Side-chain swaps in a minibinder against a Pelobacter cupin protein

The target is a cupin domain-containing protein from Pelobacter seleniigenes, possibly just one domain of it: MNTNRLRDNQIVQVSPVKTRRIVHTDNLMMAIWDFSDGPWETPEPYHSHPQDQIVYLADGEVEFFIEEESCLLSAGDTVAVPGGLPHTVRLLTEKVRLVDTWTPLRQEFLES

The starting binder is: MSRKELESIAKSYERKMFNLVAKIQKNAKKKESDPAGYAATRERLFAQLDALGDDYEKIMKELA

Computed backbone of the complex, before any changes:
């Protein structure tokens, strides 16, 4: 069983305002992102990757960008990001939890 | 480099990235009227934003 528990110290601090936890099978990967110190004036840098992605907003509010367009998301909302499209997020609330899923795996998140 | 210096540099990058995102959105308005010009400008702006973003993420990781 592959799980993410805080006591197992699997949380990665990516920046002062961002942590990540990873769970995966052979073909599916999920990241739980916890962001802090919102609201932000500027989105994070854009990212792109060949993997298809679905984003679920578990808590908070964000502006979500795909290429030149953006939309406002509230807790419970989802967005689909086809592979290859640059995308990013701007926090609208102090804290946000986003859940990203990908297929195939993001190999860079499996390296220590 | 001190934490205060890194934080100041991070703020400078945020300002530059904000301006580039604004330019990207403005250029999108030209998509139908000048498709070739739009595409060339879009490619250049996203490349500039990617380069700034890479540097910004290194700074933020060091501040983590």
């Amino acid at each position: 069983m592959n799980t993410n528990r805080l006591r197992d110290n699997q949380i990665v601090q990516v920046s002062p305002v961002k942590t990540r936890r990873i769970v995966h099978t052979d073909n599916l990967m999920m990241a739980i992102w916890d962001f802090s110190d919102g609201p932000w004036e500027t989105p994070e840098p854009y990212h792109s990757h060949p993997q298809d992605q679905i984003v679920y907003l578990a808590d908070g509010e964000v502006e979500f960008f795909i290429e030149e367009e953006s939309c406002l998301l509230s807790a419970g909302d989802t967005v689909a990001v086809p592979g290859g499209l640059p995308h990013t997020v701007r926090l609208l609330t102090e804290k946000v939890r986003l859940v990203d899923t990908w297929t195939p795996l993001r190999q860079e998140f499996l390296e220590s | 480099m001190s934490r205060k210096e890194l934080e100041s540099i991070a703020k400078s990058y945020e300002r530059k990235m904000f301006n580039l995102v604004a330019k990207i959105q403005k250029n999108a308005k030209k998509k139908e009227s000048d498709p070739a010009g739009y595409a060339a400008t879009r490619e250049r702006l996203f490349a500039q934003l990617d380069a700034l973003g890479d540097d910004y993420e290194k700074i933020m990781k060091e501040l983590a």

All structures and binding outcomes here are computed predictions, not laboratory measurements.

The first step is p.Glu57Pro/p.Lys61Glu/p.Ala64Gly. In the binder's second helix, Glu57 lies against the target's Pro45 and hydrogen-bonds to its His47, while Lys61 grazes its Val14. Ala64, the binder's last residue, rests on target Gln13 and Ser15. The variant is predicted to bind far worse, and no reliable complex emerges. Proline could distort the helix and glycine gives up a contacting side chain, but the swaps cannot be judged separately.

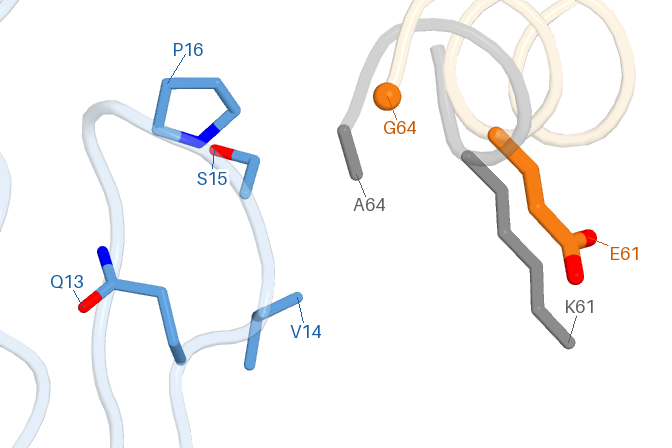
The p.Lys61Glu and p.Ala64Gly swaps near target Gln13, Val14, Ser15 and Pro16, with old side chains gray, new ones orange and target residues blue. These views use one predicted model apiece and draw its polar contacts as dashes; the text goes by what most predictions agree on, which may be fewer bonds.

Next comes p.Tyr56Arg, at a second-helix residue whose ring sits on the target's Pro45. This is predicted to diminish binding sharply, leaving the binder's placement uncertain. Aromatic rings stack well against proline, and a flexible, charged arginine is probably a poor substitute for that flat face.

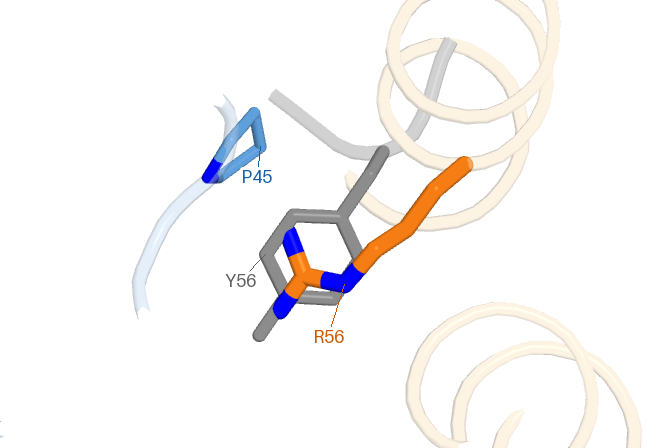
The p.Tyr56Arg swap beside target Pro45.

Further back along the same helix, p.Tyr38Pro replaces a tyrosine that hydrogen-bonds to the target's Glu68. The result is predicted to bind worse, with no dependable docking. Proline cannot donate that bond and may also strain the helix, so either effect could be responsible.

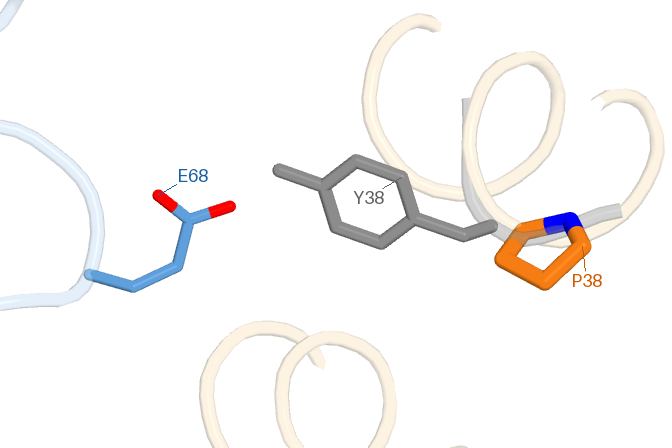
The p.Tyr38Pro swap beside target Glu68.

With p.Leu63Glu, the change is near the end of the second helix, where leucine leans on the target's Pro16. Predicted binding is much worse, and the complex is no longer well defined. A carboxylate likely pays for losing water against a nonpolar proline ring and gets nothing back.

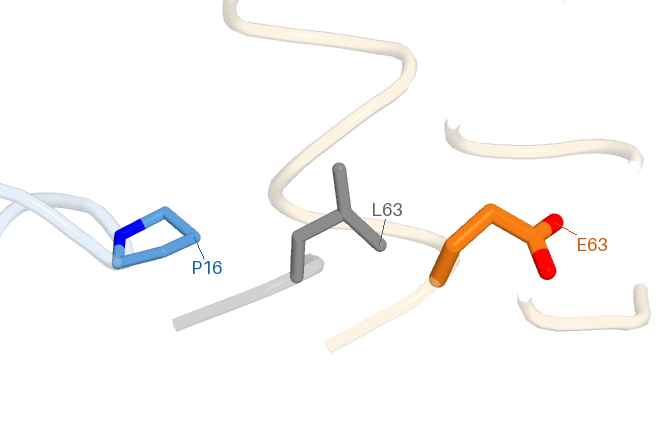
The p.Leu63Glu swap near target Pro16, with the variant overlaid on the earlier design's pose.

The swap p.Phe46Met concerns the middle of the second helix, where the binder's phenylalanine nestles among target Tyr46, Glu67 and Pro86. It is predicted to diminish binding greatly, and the binder finds no convincing position. Methionine is also hydrophobic, which suggests that this site needs the shape and rigidity of a ring as well.

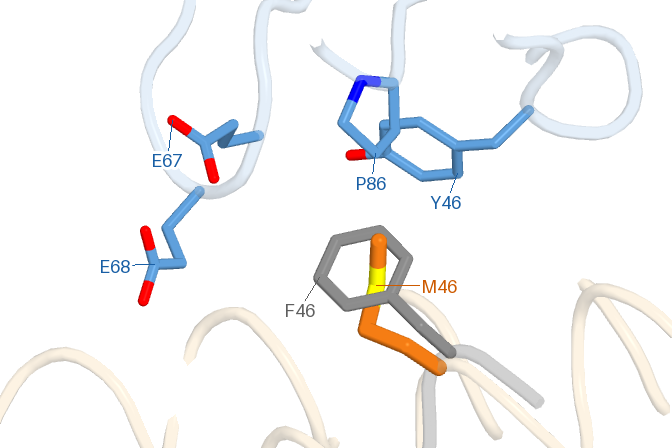
The p.Phe46Met swap among target Tyr46, Glu67, Glu68 and Pro86.

At the binder's tail, p.Ala64Ile changes the alanine that touches Gln13 and Ser15 on a target strand. This variant is predicted to bind better and replaces the starting sequence as the best design so far. Ile64 keeps the same partners and plausibly covers more of their surface. The gain comes despite looser packing of binder Glu57 against target His47 and of binder Met60 against target Ser15.

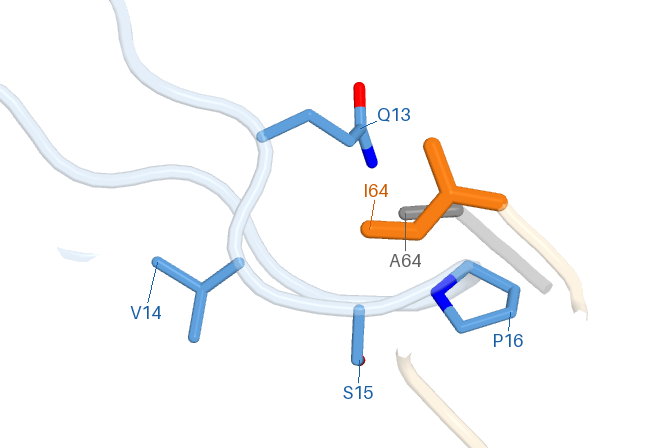
The p.Ala64Ile swap beside target Gln13, Val14, Ser15 and Pro16.

Working from the Ile64 design, p.Leu63Phe puts an aromatic ring where leucine meets the target's Pro16. It is predicted to bind far worse. Phe63 still reaches Pro16, and the binder even gains contacts, from Val21 to target Phe65 and through a hydrogen bond from Gln25 to target Ser70. These contacts do not explain the drop. Taken with the glutamate result, it suggests that leucine's size and shape matter alongside its nonpolar character.

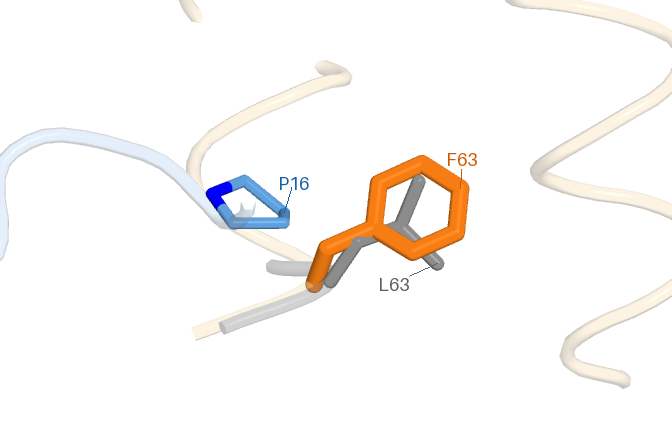
The p.Leu63Phe swap beside target Pro16.

The next step combines p.Glu14Arg/p.Ala28Leu/p.Arg42Met. In the first helix, Glu14 brushes the target's Thr42 and Ala28 sits against its Glu68. In the second, Arg42 forms salt bridges with target Glu67 and Glu68. Together the swaps are predicted to diminish binding severely, with no trustworthy arrangement of the chains. Losing the positive charge beside an acidic loop is a reasonable suspect, though crowding by Leu28 or the charge reversal at 14 could contribute.

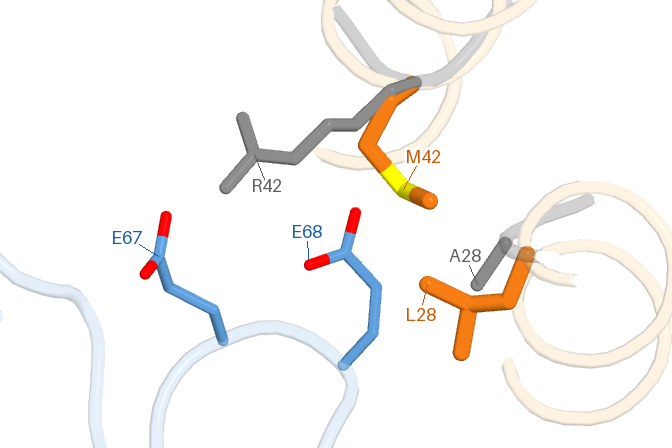
The p.Arg42Met and p.Ala28Leu swaps near target Glu67 and Glu68, with the variant overlaid on the earlier design's pose.

Now p.Leu63Glu returns, this time next to Ile64, again replacing the leucine on target Pro16. Once more the variant is predicted to bind much worse and lacks a settled binding mode. The larger neighbor apparently does not make up for an acid at this nonpolar contact.

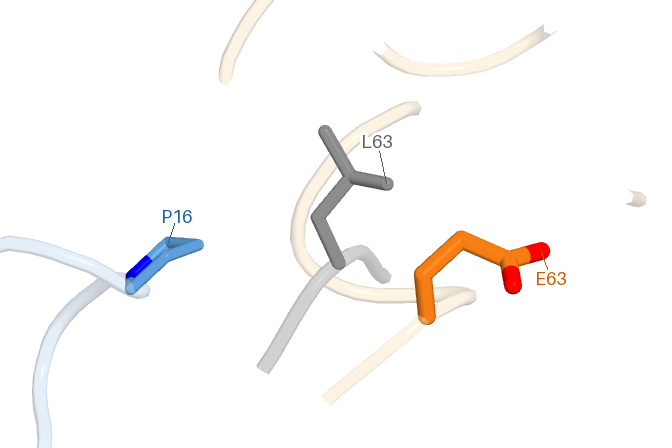
The p.Leu63Glu swap near target Pro16, with the variant superposed on the earlier design's pose.

In the first helix, p.Gln25Ile alters a glutamine that only skims the target's Phe65 and Glu68. The swap is predicted to diminish binding. Ile25 stays faintly in touch with Glu68 and loses Phe65, perhaps because a short, branched side chain cannot span the gap.

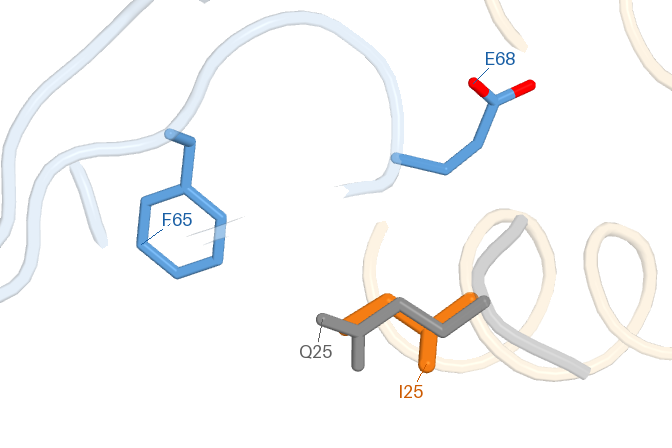
The p.Gln25Ile swap near target Phe65 and Glu68.

On the same helix, p.Phe18Trp enlarges a ring that, in the best design so far, has only glancing contact with target Glu41 and Thr42. This is predicted to boost binding, and Trp18 is carried forward with Ile64. The indole lies against target Thr42, Pro43 and Phe65, while binder Met17 firms up against target Pro45. The larger ring seems to bridge a target loop and a strand that phenylalanine could not connect.

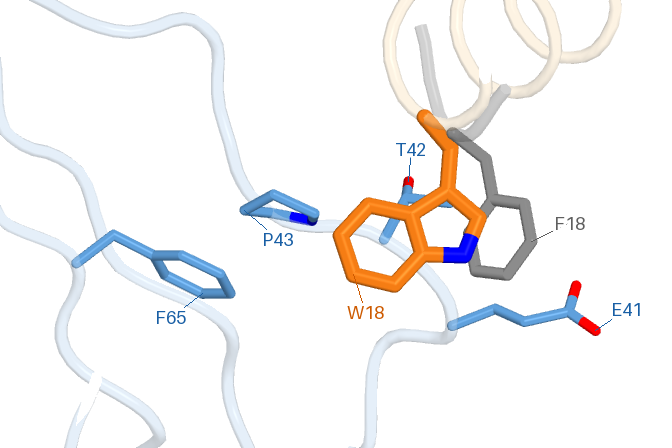
The p.Phe18Trp swap among target Glu41, Thr42, Pro43 and Phe65.

Then comes p.Glu14Ala/p.Glu57Asp/p.Lys61Gln. Binder Glu14 and Lys61 lightly touch target Thr42 and Val14, respectively, and Glu57 rests on target Pro45. The variant is predicted to bind about as well, so it is not adopted. Ala14 and Gln61 remain marginal, the shorter Asp57 just reaches target Pro45 and His47, and binder Ile64 picks up target Val14. These positions may be fairly tolerant, or small gains and losses may cancel.

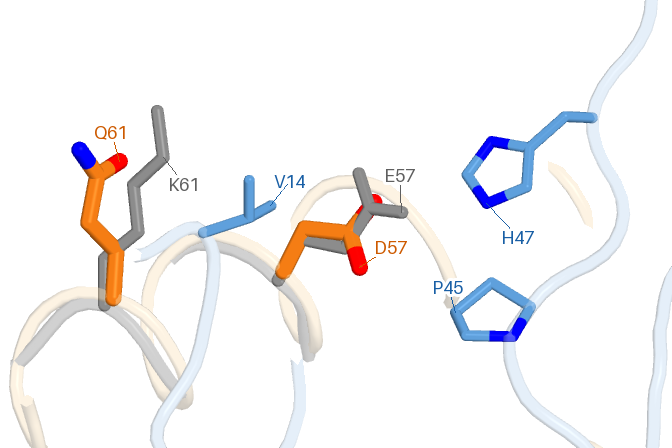
The p.Glu57Asp and p.Lys61Gln swaps near target Val14, Pro45 and His47.

With p.Met17Arg, a first-helix methionine lying on the target's Pro45 becomes a charged residue. Predicted binding is far worse, and no clear complex forms. In these surroundings, arginine presumably fails to repay the loss of methionine's nonpolar contact.

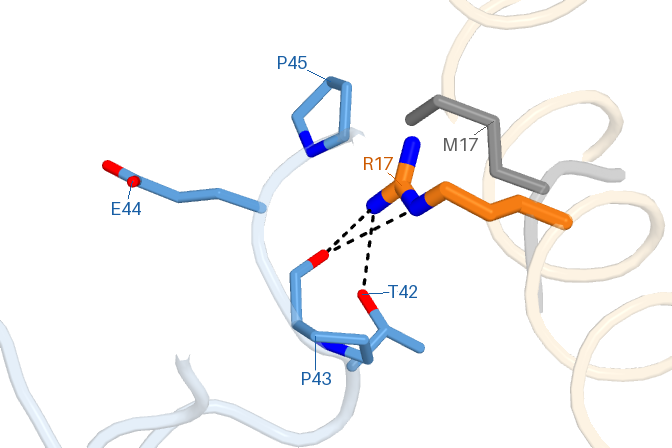
The p.Met17Arg swap near target Thr42, Pro43, Glu44 and Pro45.

The following step is p.Met17Arg/p.Val21Ile/p.Gln25Phe, along one face of the first helix. Met17 sits on target Pro45, Val21 hardly reaches target Tyr46 and Phe65, and Gln25 skims target Phe65 and Glu68. The combination is predicted to bind better and becomes the best design so far. Arg17 hydrogen-bonds to the backbone of target Pro43 and runs along Glu44 and Pro45. Ile21 fits against target Pro43 and Tyr46, and Phe25 covers target Phe65, Glu68 and Glu69. Since arginine alone fared so poorly, its effect depends on context: fuller packing at 21 and 25 may hold the helix where it can make its hydrogen bond. No single swap can take the credit.

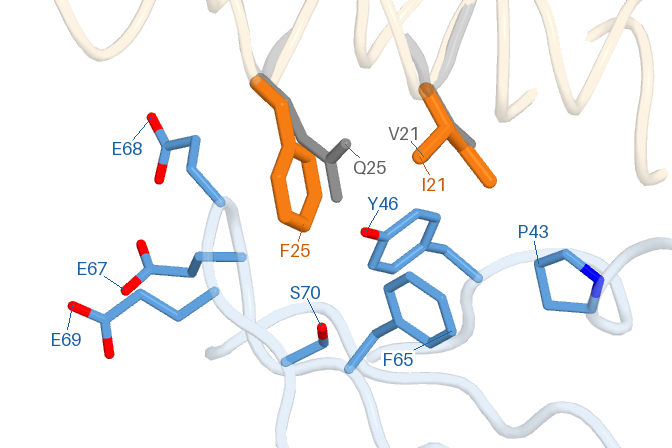
The p.Gln25Phe and p.Val21Ile swaps among target Pro43, Tyr46, Phe65, Glu67, Glu68, Glu69 and Ser70.

On that new background comes p.Ser12Lys/p.Arg42Lys/p.Asp55Glu. Binder Ser12 and Asp55 have no lasting contact with the target, whereas Arg42 pairs with its Glu67 and Glu68. The set is predicted to diminish binding greatly. Lys42 keeps the salt bridges, Lys12 and Glu55 stay clear of the target, and binder Phe25 and Tyr38 add packing against target Ser70 and Glu68, respectively. However, binder Tyr56 leaves target Pro45, Glu57 loses its hydrogen bond to target His47, and Met60 leaves target Pro16. The far end of the second helix seems to loosen, though which swap causes this is unclear.

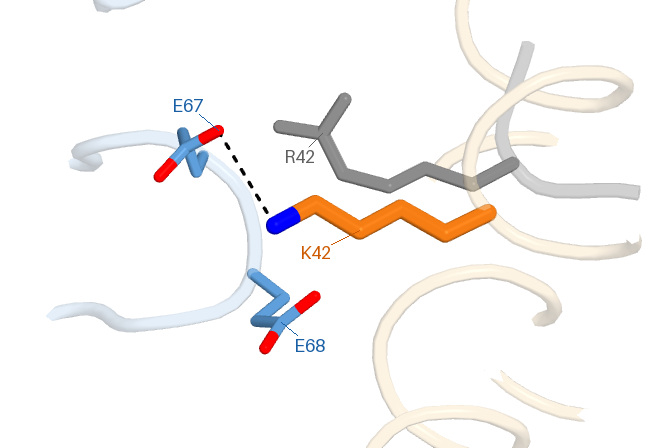
The p.Arg42Lys swap beside target Glu67 and Glu68.

Early in the first helix, p.Ile9Leu exchanges a residue that makes no persistent target contact. It is predicted to leave binding essentially unchanged, and Ile9 stays. Leu9 is just as uninvolved, as one might expect of a conservative swap away from the interface.

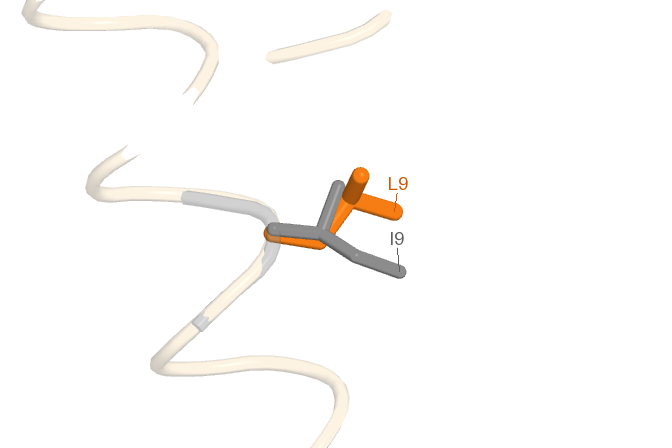
The p.Ile9Leu swap, with no target residue near enough to show.

Another combination is p.Glu7Lys/p.Glu32Gly/p.Arg42Lys. Neither first-helix glutamate engages the target steadily, while Arg42 bridges target Glu67 and Glu68 and also lies along Glu68. This variant is predicted to bind worse. Lys7 and Gly32 remain out of contact, and Lys42 retains the salt bridges but not the packing. Arginine's broad guanidinium may suit the loop better, but glycine could also weaken the helix, and lysine is never tested alone.

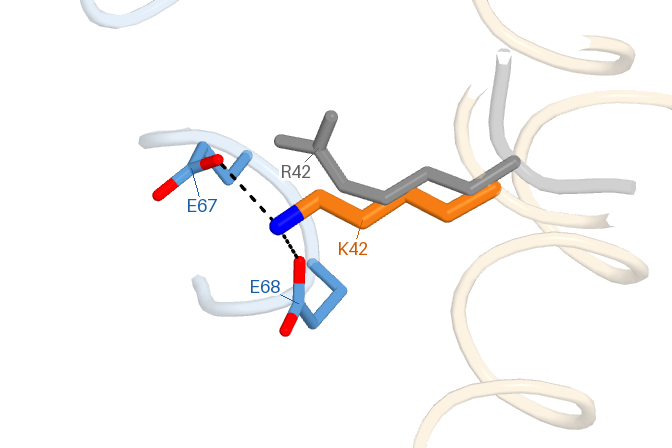
The p.Arg42Lys swap next to target Glu67 and Glu68.

The step p.Phe46Lys revisits the binder ring held among target Tyr46, Glu67 and Pro86. It is predicted to bind far worse, with no credible docked structure. Lysine might in principle pair with Glu67, but like methionine it lacks the flat aromatic surface this site appears to want.

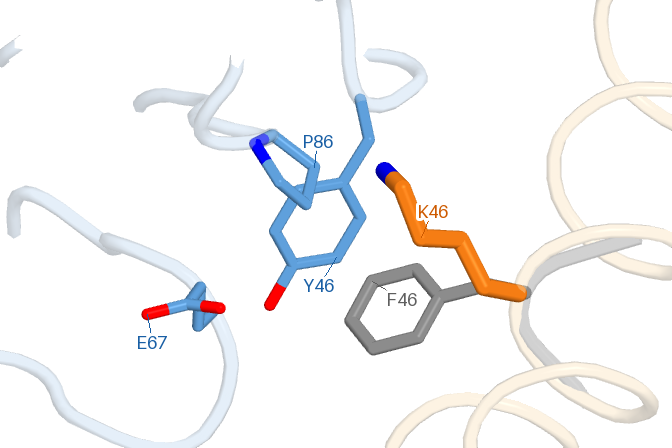
The p.Phe46Lys swap near target Tyr46, Glu67 and Pro86, with the variant overlaid on the earlier design's pose.

With p.Phe25Tyr, a hydroxyl is added to the binder ring covering target Phe65, Glu68 and Glu69. The swap is predicted to diminish binding sharply. Tyr25 keeps the same partners and binder Ile64 gains target Pro16, so the contacts offer no explanation. One possibility is that the hydroxyl is partly buried without a good hydrogen-bonding partner.

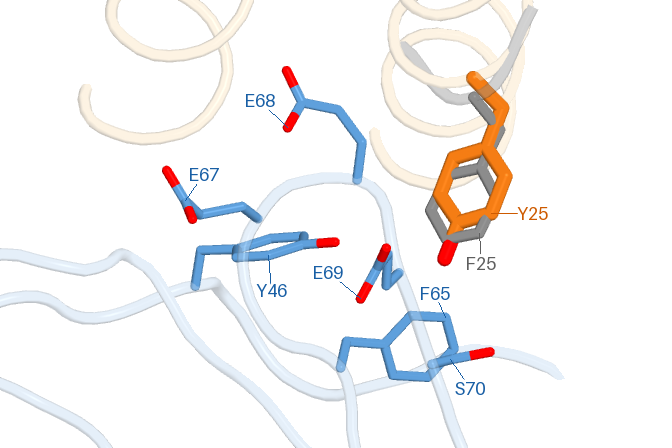
The p.Phe25Tyr swap among target Tyr46, Phe65, Glu67, Glu68, Glu69 and Ser70.

The best design overall carries p.Met17Arg/p.Phe18Trp/p.Val21Ile/p.Gln25Phe/p.Ala64Ile. It has a confidently modelled interface and is predicted to bind far better than the starting binder.

Its sequence is: MSRKELESIAKSYERKRWNLIAKIFKNAKKKESDPAGYAATRERLFAQLDALGDDYEKIMKELI

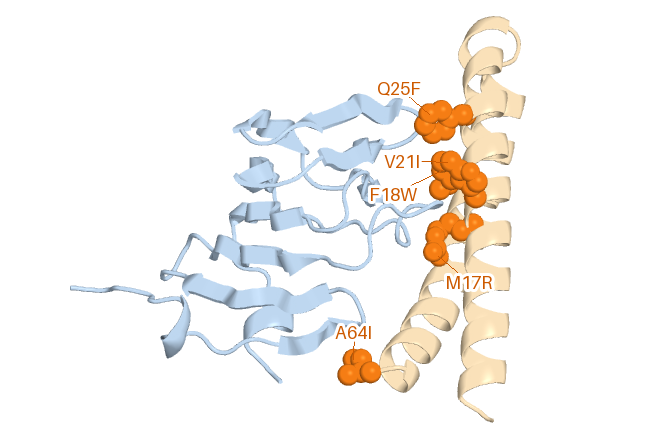
The whole final complex, with the target pale blue, the binder pale orange and side chains that differ from the start as orange spheres.

For this target, the predictions favor well-fitted nonpolar side chains over its prolines and aromatics. On the binder's first helix, that means Trp18 spanning target Thr42, Pro43 and Phe65, with Ile21 against target Pro43 and Tyr46 and Phe25 over target Phe65. Arg17, bonded to the target backbone, is favored only in the company of Ile21 and Phe25. On the second helix, they favor aromatic rings at 46, by target Tyr46 and Pro86, and at 56, on target Pro45. At the tail, they favor leucine at 63 on target Pro16 and isoleucine at 64 on target Gln13 and Ser15.

The target's acidic Glu67 and Glu68 are best met, among the variants tried, by binder Arg42 and the hydrogen bond from Tyr38. Binder Ile24, Ala28, Leu49, Glu57 and Met60 complete the modelled interface, though none is tested alone. The predictions argue against proline within the second helix, flexible or charged replacements for the rings at 46 and 56, glutamate or phenylalanine at 63, and isoleucine or tyrosine at 25.